The target is a DUF6292 family protein from Pseudonocardiaceae, and the sequence shown may be one domain of it.

Target sequence: MDADTFDRGLRAYVTAVARALGVGEESTTVDSTVPASAYLALDGTPPAFPDRELALLWDERHGWAAAVETHSGEDLLVLGYLDPA

Starting binder, a 93-residue minibinder: SRREKYERFREEVEELIEEVSEIRERKIEEGELSEEEEAAYLAIDALAQTAMLLAFILLKGDLDDEEYEALDEFLEYFMNQFRRAVERFKALQ

This is the structural model for those sequences.
Amino acid sequence: MDADTFDRGLRAYVTAVARALGVGEESTTVDSTVPASAYLALDGTPPAFPDRELALLWDERHGWAAAVETHSGEDLLVLGYLDPA
Amino acid sequence: SRREKYERFREEVEELIEEVSEIRERKIEEGELSEEEEAAYLAIDALAQTAMLLAFILLKGDLDDEEYEALDEFLEYFMNQFRRAVERFKALQ
């Protein structure tokens, strides 16, 4: 699969996931370089981290994971990986 | 049909994951699961998640033609990667 085709596929995938969760494309970030990854900012805060924003991360090697942004906003704290259905 | 294609992909993923999981369980019970085999299994698990979610989106999603085409090709790519990962895991046996 060429790089442009892969990039379009990954962007469509992340958009579809975002749509299912009720968030817009503006909350998504996609990096299709190797290893491919994506980031999806959510609007909520988890009960365990009430002052931090929730995010979903995807990468080609690990799939989707739940995370929170640190207070600095530069780092993420991974909470756990989502299992396949 | 489109529906039949993606349902078959999901069935294939489920069948192969079950097969690989049974092999992994036996190796764990025997104390013979290597670090290489564990890493290979984790890669299979991640690829299965992506393929299953892509198939679900293609079956249930409200997609325009461009989104459908992009996701269909993306799923084909991940199905191929998944099958290769399963073959590599079995070759380690």

Every structure and every change in binding described here comes from a computational model judging predicted interfaces, not from a laboratory measurement.

## Variant 1: T50D and I57F

The first variant changes two residues on the binder's helix 2, T50D and I57F, with the starting design as the template. Together they are expected to enhance affinity by a large margin. In the template, binder Thr50 touches target Tyr13 and hydrogen-bonds to target Trp58, while binder Ile57 rests against target Tyr13 and Ala16. Asp50 is predicted to hydrogen-bond to both Tyr13 and Trp58, and Phe57 reaches further, adding target Val17 and Ala20. A likely reason is that the larger aromatic ring covers more of this nonpolar patch while the acid gains a polar partner. The two mutations arrive together, so neither can be given the credit. Both are carried forward in the new template.

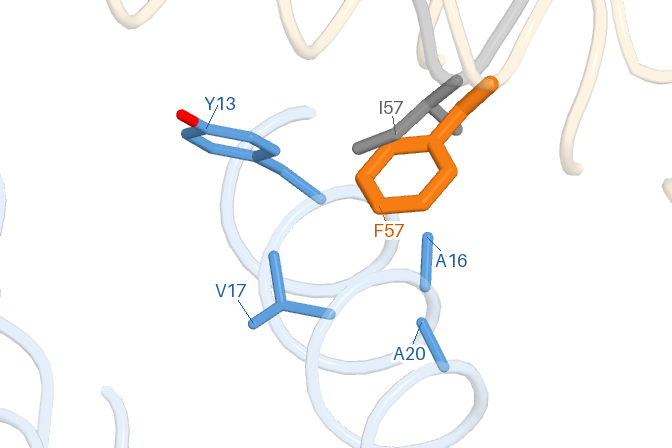
Close-up of I57F near target Tyr13, Ala16, Val17 and Ala20, with the old side chain in gray, the new one in orange and the target's residues in blue. Dashes in these pictures mark polar contacts in a single prediction; the discussion ignores those that don't recur across predictions.

## Variant 2: E25Q and D64S

This variant removes two negative charges from the binder: E25Q on helix 1 and D64S in a loop. Predicted binding is essentially unchanged, and the template stays as it was. Neither Glu25 nor Asp64 has a consistent contact with the target, and neither do Gln25 and Ser64. With no partner lost or gained, a flat result is what one would expect.

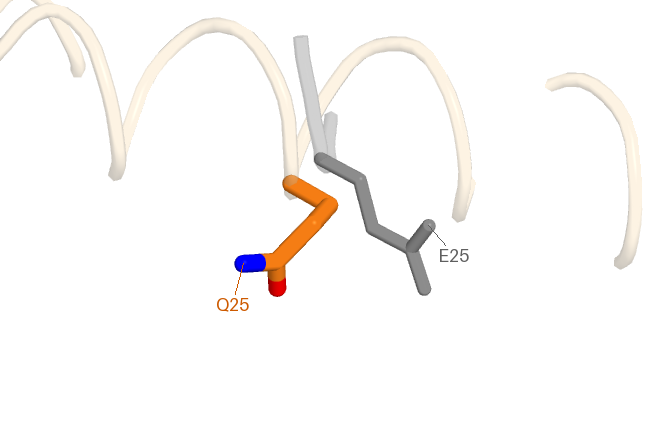
Close-up of E25Q, where no target residue is close enough to be drawn.

## Variant 3: D45S and G61M

Here D45S on helix 2 is combined with G61M in the loop that follows it. The pair leaves predicted affinity about where it was, so the template is kept. Binder Asp45 sits near target Asp83, a residue of the same charge; Ser45 removes that likely repulsion but makes only a marginal contact with target Pro84. Gly61 has no side chain to offer, whereas Met61 lies against target Ala16 and Arg19. At the same time, binder Phe57 loses its contact with target Ala20. The new methionine contacts may simply be offset by that loss.

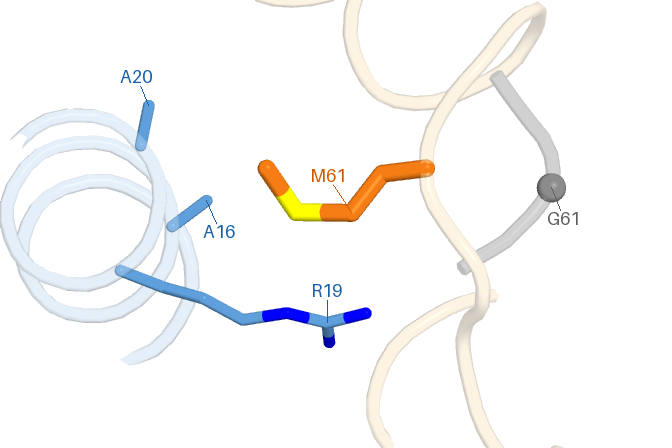
Close-up of G61M with target Ala16, Arg19 and Ala20.

## Variant 4: E37S and G61M

G61M returns, this time beside E37S on helix 2. Again predicted binding is unchanged, and neither mutation is adopted. Glu37 touches nothing on the target, and the smaller Ser37 doesn't either. Met61 once more reaches target Ala16 and Arg19, and once more binder Phe57 gives up target Ala20. The same exchange, with the same flat outcome, fits the idea that one nonpolar contact is being traded for another.

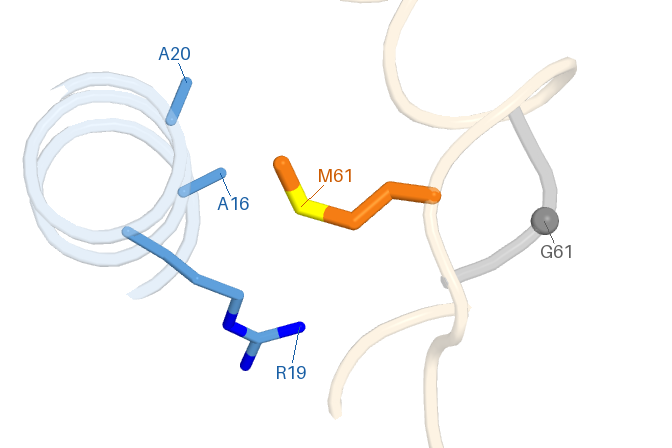
Close-up of G61M, with the old binder laid onto the new pose, near target Ala16, Arg19 and Ala20.

## Variant 5: I17Y, S34T and D45S

Three mutations are made at once: I17Y on helix 1, S34T in a loop and D45S on helix 2. The model sees no real change in affinity, and the template stands. Ile17 has no steady partner on the target, but Tyr17 lies against target Pro84, a reasonable match between an aromatic ring and a proline. Position 34 is away from the target before and after. Ser45 again removes a charge near target Asp83 and keeps only a slight contact with Pro84. Any gain from Tyr17 is either small or masked by its companions; the contacts don't say which.

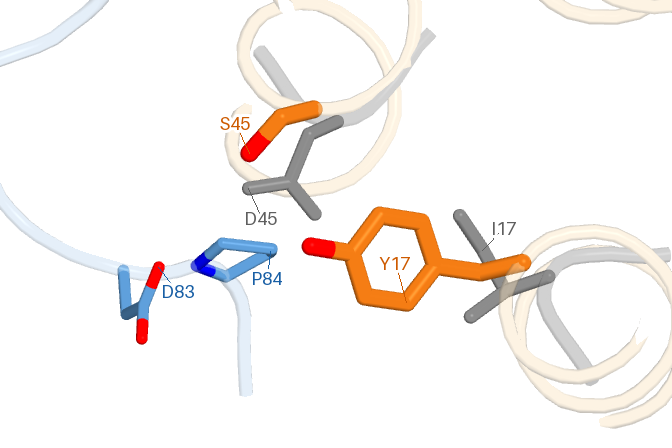
Close-up of D45S and I17Y with target Asp83 and Pro84.

## Variant 6: A70Q and L71W

Two neighbors on helix 3 are enlarged, Ala70 to glutamine and Leu71 to tryptophan (A70Q and L71W). The variant is expected to reduce affinity severely, and the template is retained. In the template, binder Ala70 lies close to target Arg8, Gly9 and Ala12, touching them only lightly, while binder Leu71 rests against target Ala12 and Tyr13. For the variant, the model doesn't settle on a reliable binding arrangement, so there are no new contacts to read. Size is a plausible culprit, since both side chains grow at a place where the helix runs close to small target residues. Which of the two does the harm is not resolved.

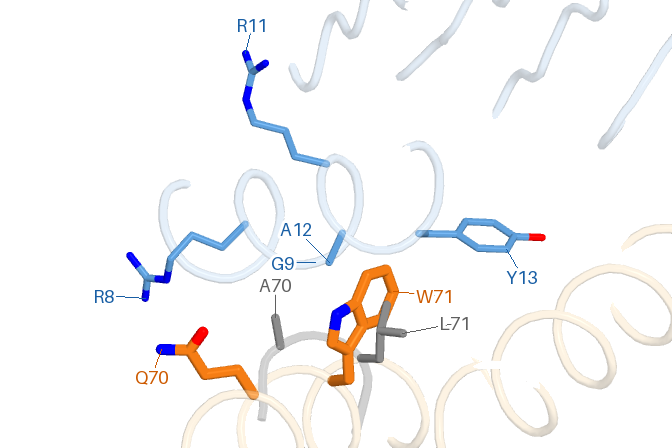
Close-up of L71W and A70Q, with the variant laid onto the earlier design's pose, near target Arg8, Gly9, Arg11, Ala12 and Tyr13.

## Variant 7: D45N, A70V and L71F

This variant joins D45N on helix 2 to A70V and L71F on helix 3. Predicted binding is reduced, and none of the three is kept. Asn45 loses the charge near target Asp83 but makes only a faint contact with Pro84. Val70 touches the same target residues as Ala70, just as lightly. Phe71 keeps target Ala12 and Tyr13 and adds Ala16.

The costs appear elsewhere: binder Phe57 loses target Ala20, the backbone of binder Asp62 loses its hydrogen bond to target Arg19, and binder Tyr77 loses one to target Glu60. A few nonpolar contacts are gained, including binder Ala48 on target Pro84. The bulkier helix 3 residues may have shifted the binder slightly, at the expense of polar contacts.

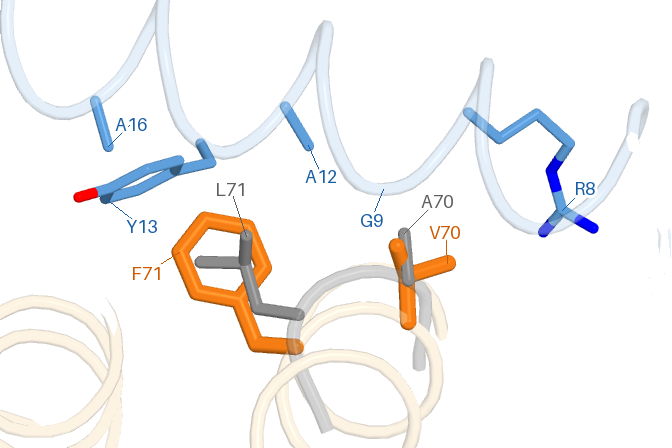
Close-up of L71F and A70V with target Arg8, Gly9, Ala12, Tyr13 and Ala16.

## Variant 8: Q49I and L71M

Q49I on helix 2 is paired with L71M on helix 3. Predicted affinity holds steady, so the template does not change. Binder Gln49 touches target Pro84, and its side chain hydrogen-bonds to the backbone of target Leu82. Ile49 cannot make that bond, but it lies against both Leu82 and Pro84. Met71 keeps target Ala12 and loses Tyr13. Binder Phe57 also loses Ala20, and the Asp62 backbone bond to target Arg19 disappears. The new nonpolar contact at position 49 may be making up for these losses.

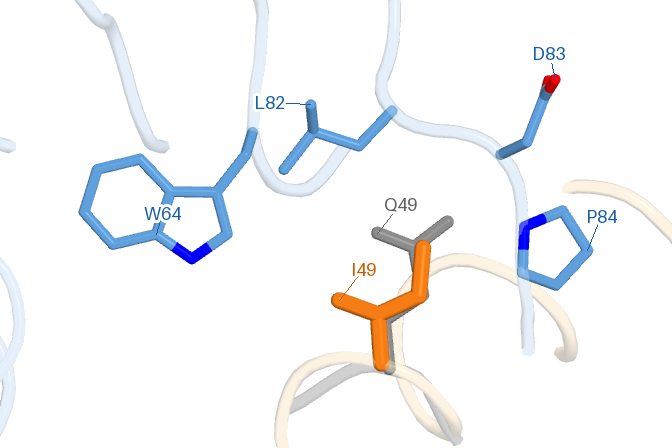
Close-up of Q49I with target Trp64, Leu82, Asp83 and Pro84.

## Variant 9: F74M and F78E

Two phenylalanines on helix 3 are replaced, by F74M and F78E. Affinity is expected to fall sharply, and the template is kept. Binder Phe74 sits among target Phe6, Gly9, Leu10 and Tyr13, and binder Phe78 lies against target Trp58. No dependable arrangement is predicted for the variant, so its contacts can't be compared. The chemistry offers a fair guess: methionine gives up an aromatic ring in a nonpolar setting, and glutamate puts a charge where a ring had faced tryptophan. The two effects cannot be separated.

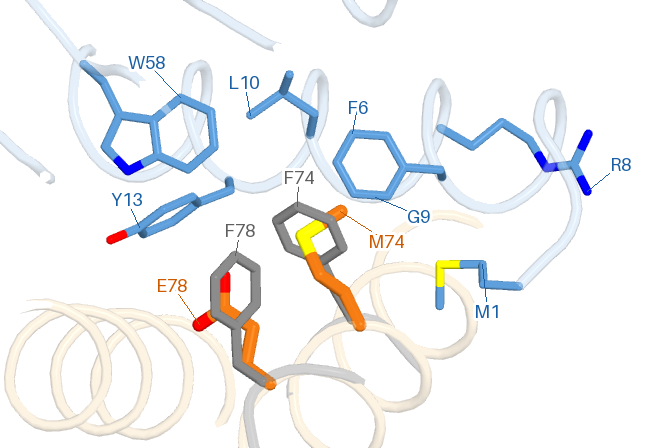
Close-up of F74M and F78E, with the variant laid onto the earlier design's pose, near target Met1, Phe6, Arg8, Gly9, Leu10, Tyr13 and Trp58.

## Variant 10: D50N and L53Q

On helix 2, D50N removes a charge and L53Q makes a nonpolar residue polar. The predicted loss of binding is large, and both mutations are dropped. In the template, binder Asp50 hydrogen-bonds to target Tyr13 and Trp58 and also rests against them, while binder Leu53 lies against Tyr13. The model finds no trustworthy pose for the variant. One inference is that glutamine is a poor replacement for leucine against the tyrosine ring; losing the acid at position 50 may matter as well. The pairing leaves the shares unknown.

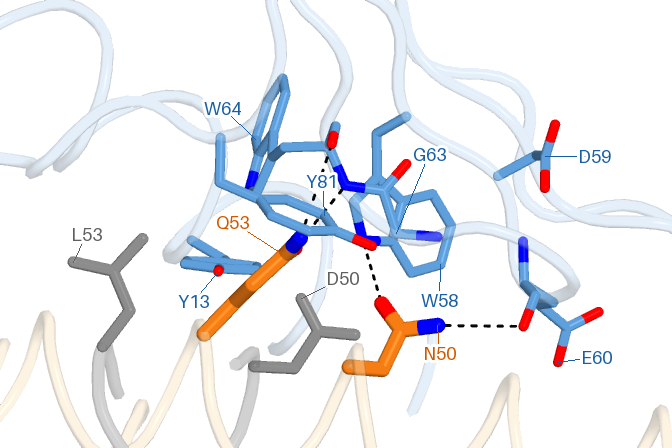
Close-up of D50N and L53Q with target Tyr13, Trp58, Asp59, Glu60, Gly63, Trp64 and Tyr81.

## Variant 11: A46L and D62S

A46L enlarges a helix 2 residue, and D62S changes the loop before helix 3. This variant is predicted to bind less well than the template, which remains in place. The direct contacts hardly move: residue 46 touches target His62 as alanine and as leucine, and the backbone of residue 62 hydrogen-bonds to target Arg19 in both cases. What disappears is the hydrogen bond from binder Tyr77 to target Glu60. That loss may contribute, but the contacts alone don't fully explain the result.

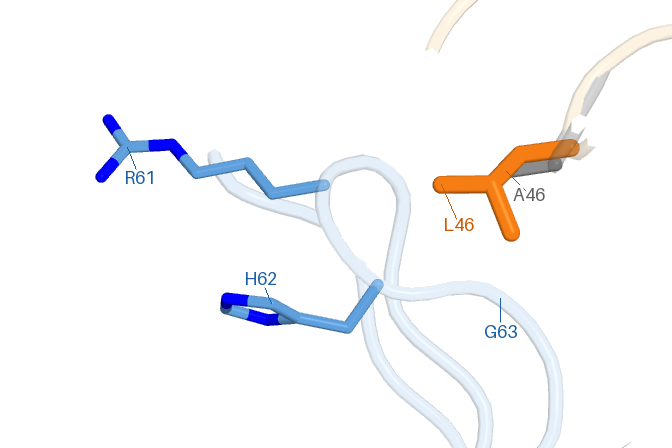
Close-up of A46L with target Arg61, His62 and Gly63.

## Variant 12: Q49L, D50Y and E73L

Three polar residues become larger or more nonpolar ones: Q49L and D50Y on helix 2, and E73L on helix 3. Affinity is expected to drop heavily, and the template stays. Before the change, binder Gln49 bonds to the Leu82 backbone and touches Pro84, Asp50 bonds to Tyr13 and Trp58, and Glu73 lies against target Thr5. Afterward, the prediction offers no reliable pose. Replacing the compact acid at position 50 with a bulky ring is a plausible cause, though with three mutations it can't be singled out.

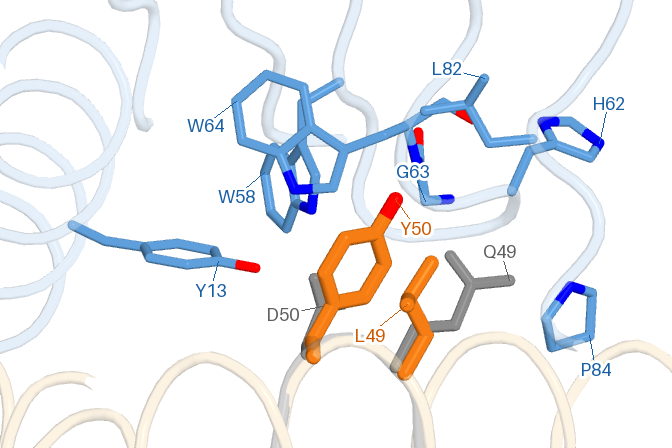
Close-up of Q49L and D50Y, with the variant laid onto the earlier design's pose, near target Tyr13, Trp58, His62, Gly63, Trp64, Leu82 and Pro84.

## Variant 13: I17Y, Q49L and K90F

This variant combines I17Y on helix 1, Q49L on helix 2 and K90F near the end of helix 3. Predicted binding is improved, and all three mutations pass into the new template. Tyr17 lies against target Pro84, where Ile17 had no steady contact. Leu49 gives up the hydrogen bond to the Leu82 backbone but now touches target Trp64, Leu82, Asp83 and Pro84. Binder Ala48 also meets Pro84. Position 90 has no consistent contact either way.

The broader nonpolar contact around Pro84 is the likeliest reason. I17Y showed no benefit in its earlier company, which hints at Leu49, but no variant tests Leu49 alone.

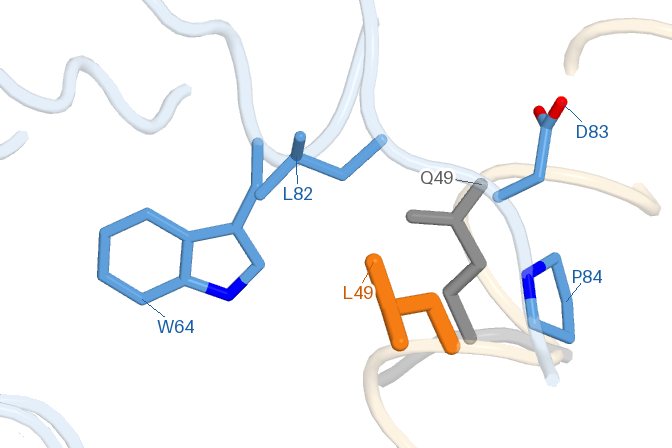
Close-up of Q49L with target Trp64, Leu82, Asp83 and Pro84.

## Variant 14: L49V and L71F

Working from the new template, L49V shortens a helix 2 side chain and L71F places a ring on helix 3. The pair is expected to reduce affinity strongly, so the template is unchanged. Val49 keeps target Asp83 and Pro84 but loses Trp64 and Leu82. Phe71 retains Ala12 and Tyr13 and gains Ala16, while binder Phe57 loses Ala20. The smaller valine probably covers too little of the nonpolar surface, yet the size of the drop seems greater than these contacts explain.

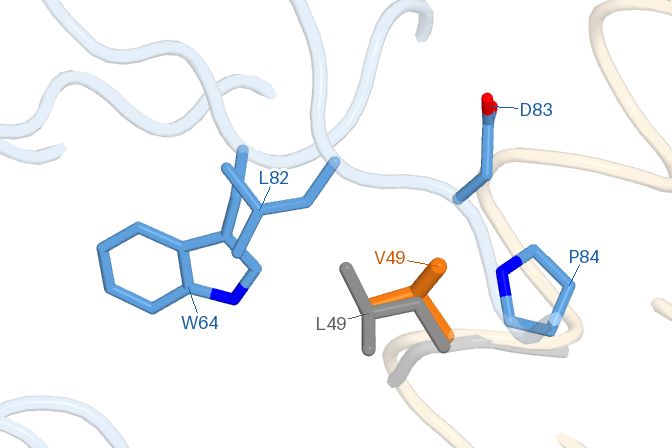
Close-up of L49V with target Trp64, Leu82, Asp83 and Pro84.

## Variant 15: E25Q and G61M

Two mutations already seen in other company, E25Q on helix 1 and G61M in the loop, are now put together. Predicted affinity is much the same, and the template is retained. Residue 25 remains clear of the target. Met61 again touches target Ala16 and Arg19 while binder Phe57 loses Ala20. As before, the gain and the loss appear to balance.

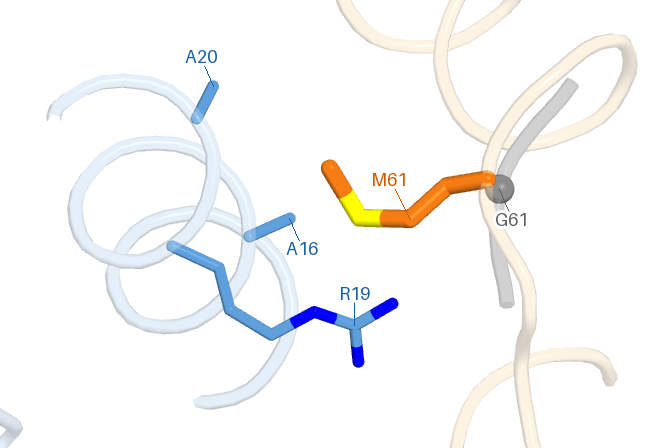
Close-up of G61M with target Ala16, Arg19 and Ala20.

## Variant 16: A46L, L49F and F74L

A46L and L49F add bulk to helix 2, while F74L removes a ring from helix 3. Predicted binding is greatly reduced, and none of the mutations is accepted. The template has binder Ala46 on target His62, Leu49 across Trp64, Leu82, Asp83 and Pro84, and Phe74 among Phe6, Gly9, Leu10 and Tyr13. No dependable pose emerges for the variant. Extra bulk on one helix and a lost aromatic ring on the other could each be to blame.

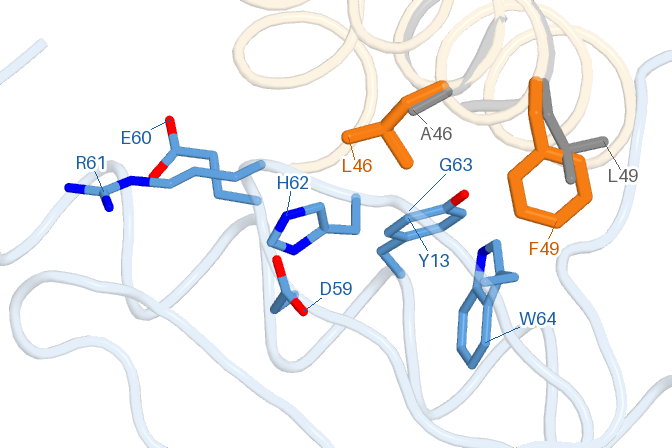
Close-up of L49F and A46L, with the variant laid onto the earlier design's pose, near target Tyr13, Asp59, Glu60, Arg61, His62, Gly63 and Trp64.

## Variant 17: E32K and D65E

E32K reverses a charge in a binder loop, and D65E lengthens an acidic side chain at the start of helix 3. The model registers no meaningful change in affinity, and the template carries on. Neither position has a steady contact with the target in either form. Even a reversed charge appears to matter little where no target residue is close.

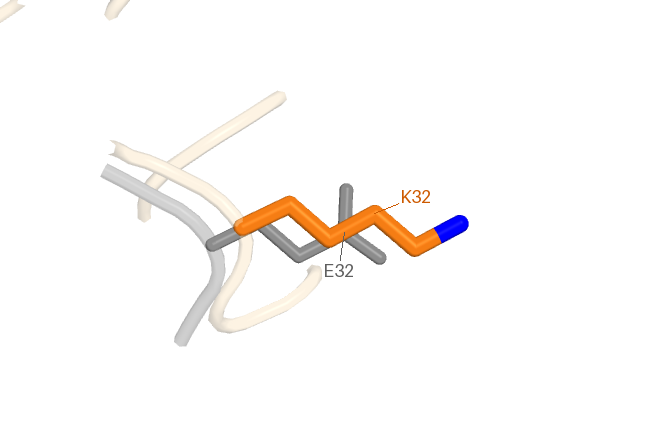
Close-up of E32K, where no target residue is close enough to be drawn.

## Variant 18: D45Y, F74L and F78L

D45Y puts a ring on helix 2, and F74L and F78L remove two from helix 3. Affinity is expected to be reduced by a wide margin, so the template survives. Binder Asp45 sits near target Asp83, Phe74 among Phe6, Gly9, Leu10 and Tyr13, and Phe78 against Trp58. The variant yields no reliable arrangement. Leucine is nonpolar but not aromatic, so losing both rings beside an aromatic-rich surface is a reasonable suspect; the part played by Tyr45 is unknown.

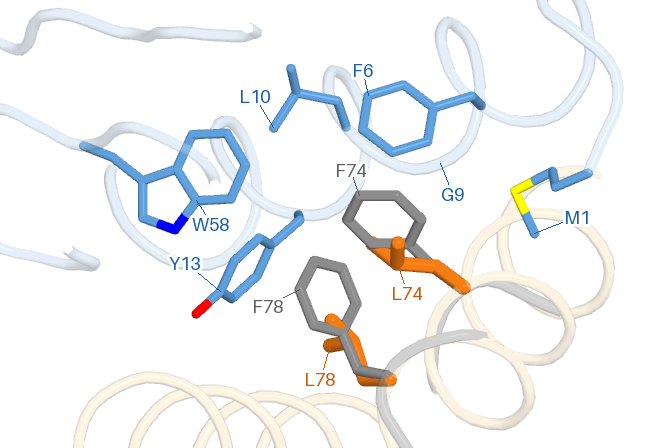
Close-up of F74L and F78L, with the variant laid onto the earlier design's pose, near target Met1, Phe6, Gly9, Leu10, Tyr13 and Trp58.

## What this target wants from a binder

The best design overall is the template set by variant 13. It carries I17Y, Q49L, T50D, I57F and K90F, and is predicted to bind far more strongly than the starting design.

Final binder: SRREKYERFREEVEELYEEVSEIRERKIEEGELSEEEEAAYLAIDALALDAMLLAFFLLKGDLDDEEYEALDEFLEYFMNQFRRAVERFFALQ

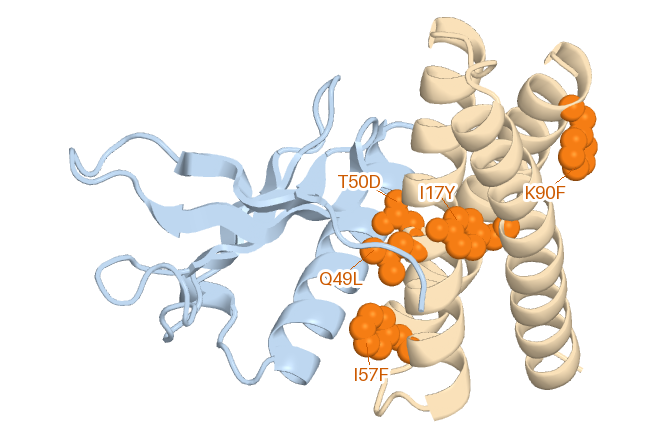
The whole final complex, with the target in pale blue, the binder in pale orange and the side chains that differ from the start shown as orange spheres.

The predictions favor a binder that covers target Tyr13 and its neighbors with nonpolar side chains from two helices. On helix 2, Leu53 and Leu54 lie against Tyr13, and Phe57 extends the contact to Ala16, Val17 and Ala20. On helix 3, Phe74 and Phe78 appear to need their aromatic rings: every variant that replaces Phe74 does badly, as does every variant that replaces Phe78, though always alongside other mutations. Leu71 suits its place beside Ala12 and Tyr13. Methionine there is tolerated in one pairing, while both variants with phenylalanine and the one with tryptophan lose predicted affinity.

Around target Pro84, a medium-sized nonpolar residue at position 49 looks best. Leucine belongs to the favored design, isoleucine holds level with glutamine in its one test, and the variants with valine or phenylalanine fare poorly. Tyr17 adds a contact with Pro84, but its own value is unproven.

Polar groups help where they have partners. Asp50 can hydrogen-bond to Tyr13 and Trp58, and the variants with asparagine or tyrosine there do badly, again in mixed company. Glu67 forms a salt bridge with target Arg19 and is never varied, so keeping it is a matter of prudence.

The predictions advise against bulk at positions 46 and 70, where every enlargement tried sits in a losing variant, though never alone. They also suggest little return from changing residues that don't reach the target, such as 25, 32, 37, 64 and 65. Met61 shows that even a new contact may bring no benefit if another is lost in exchange.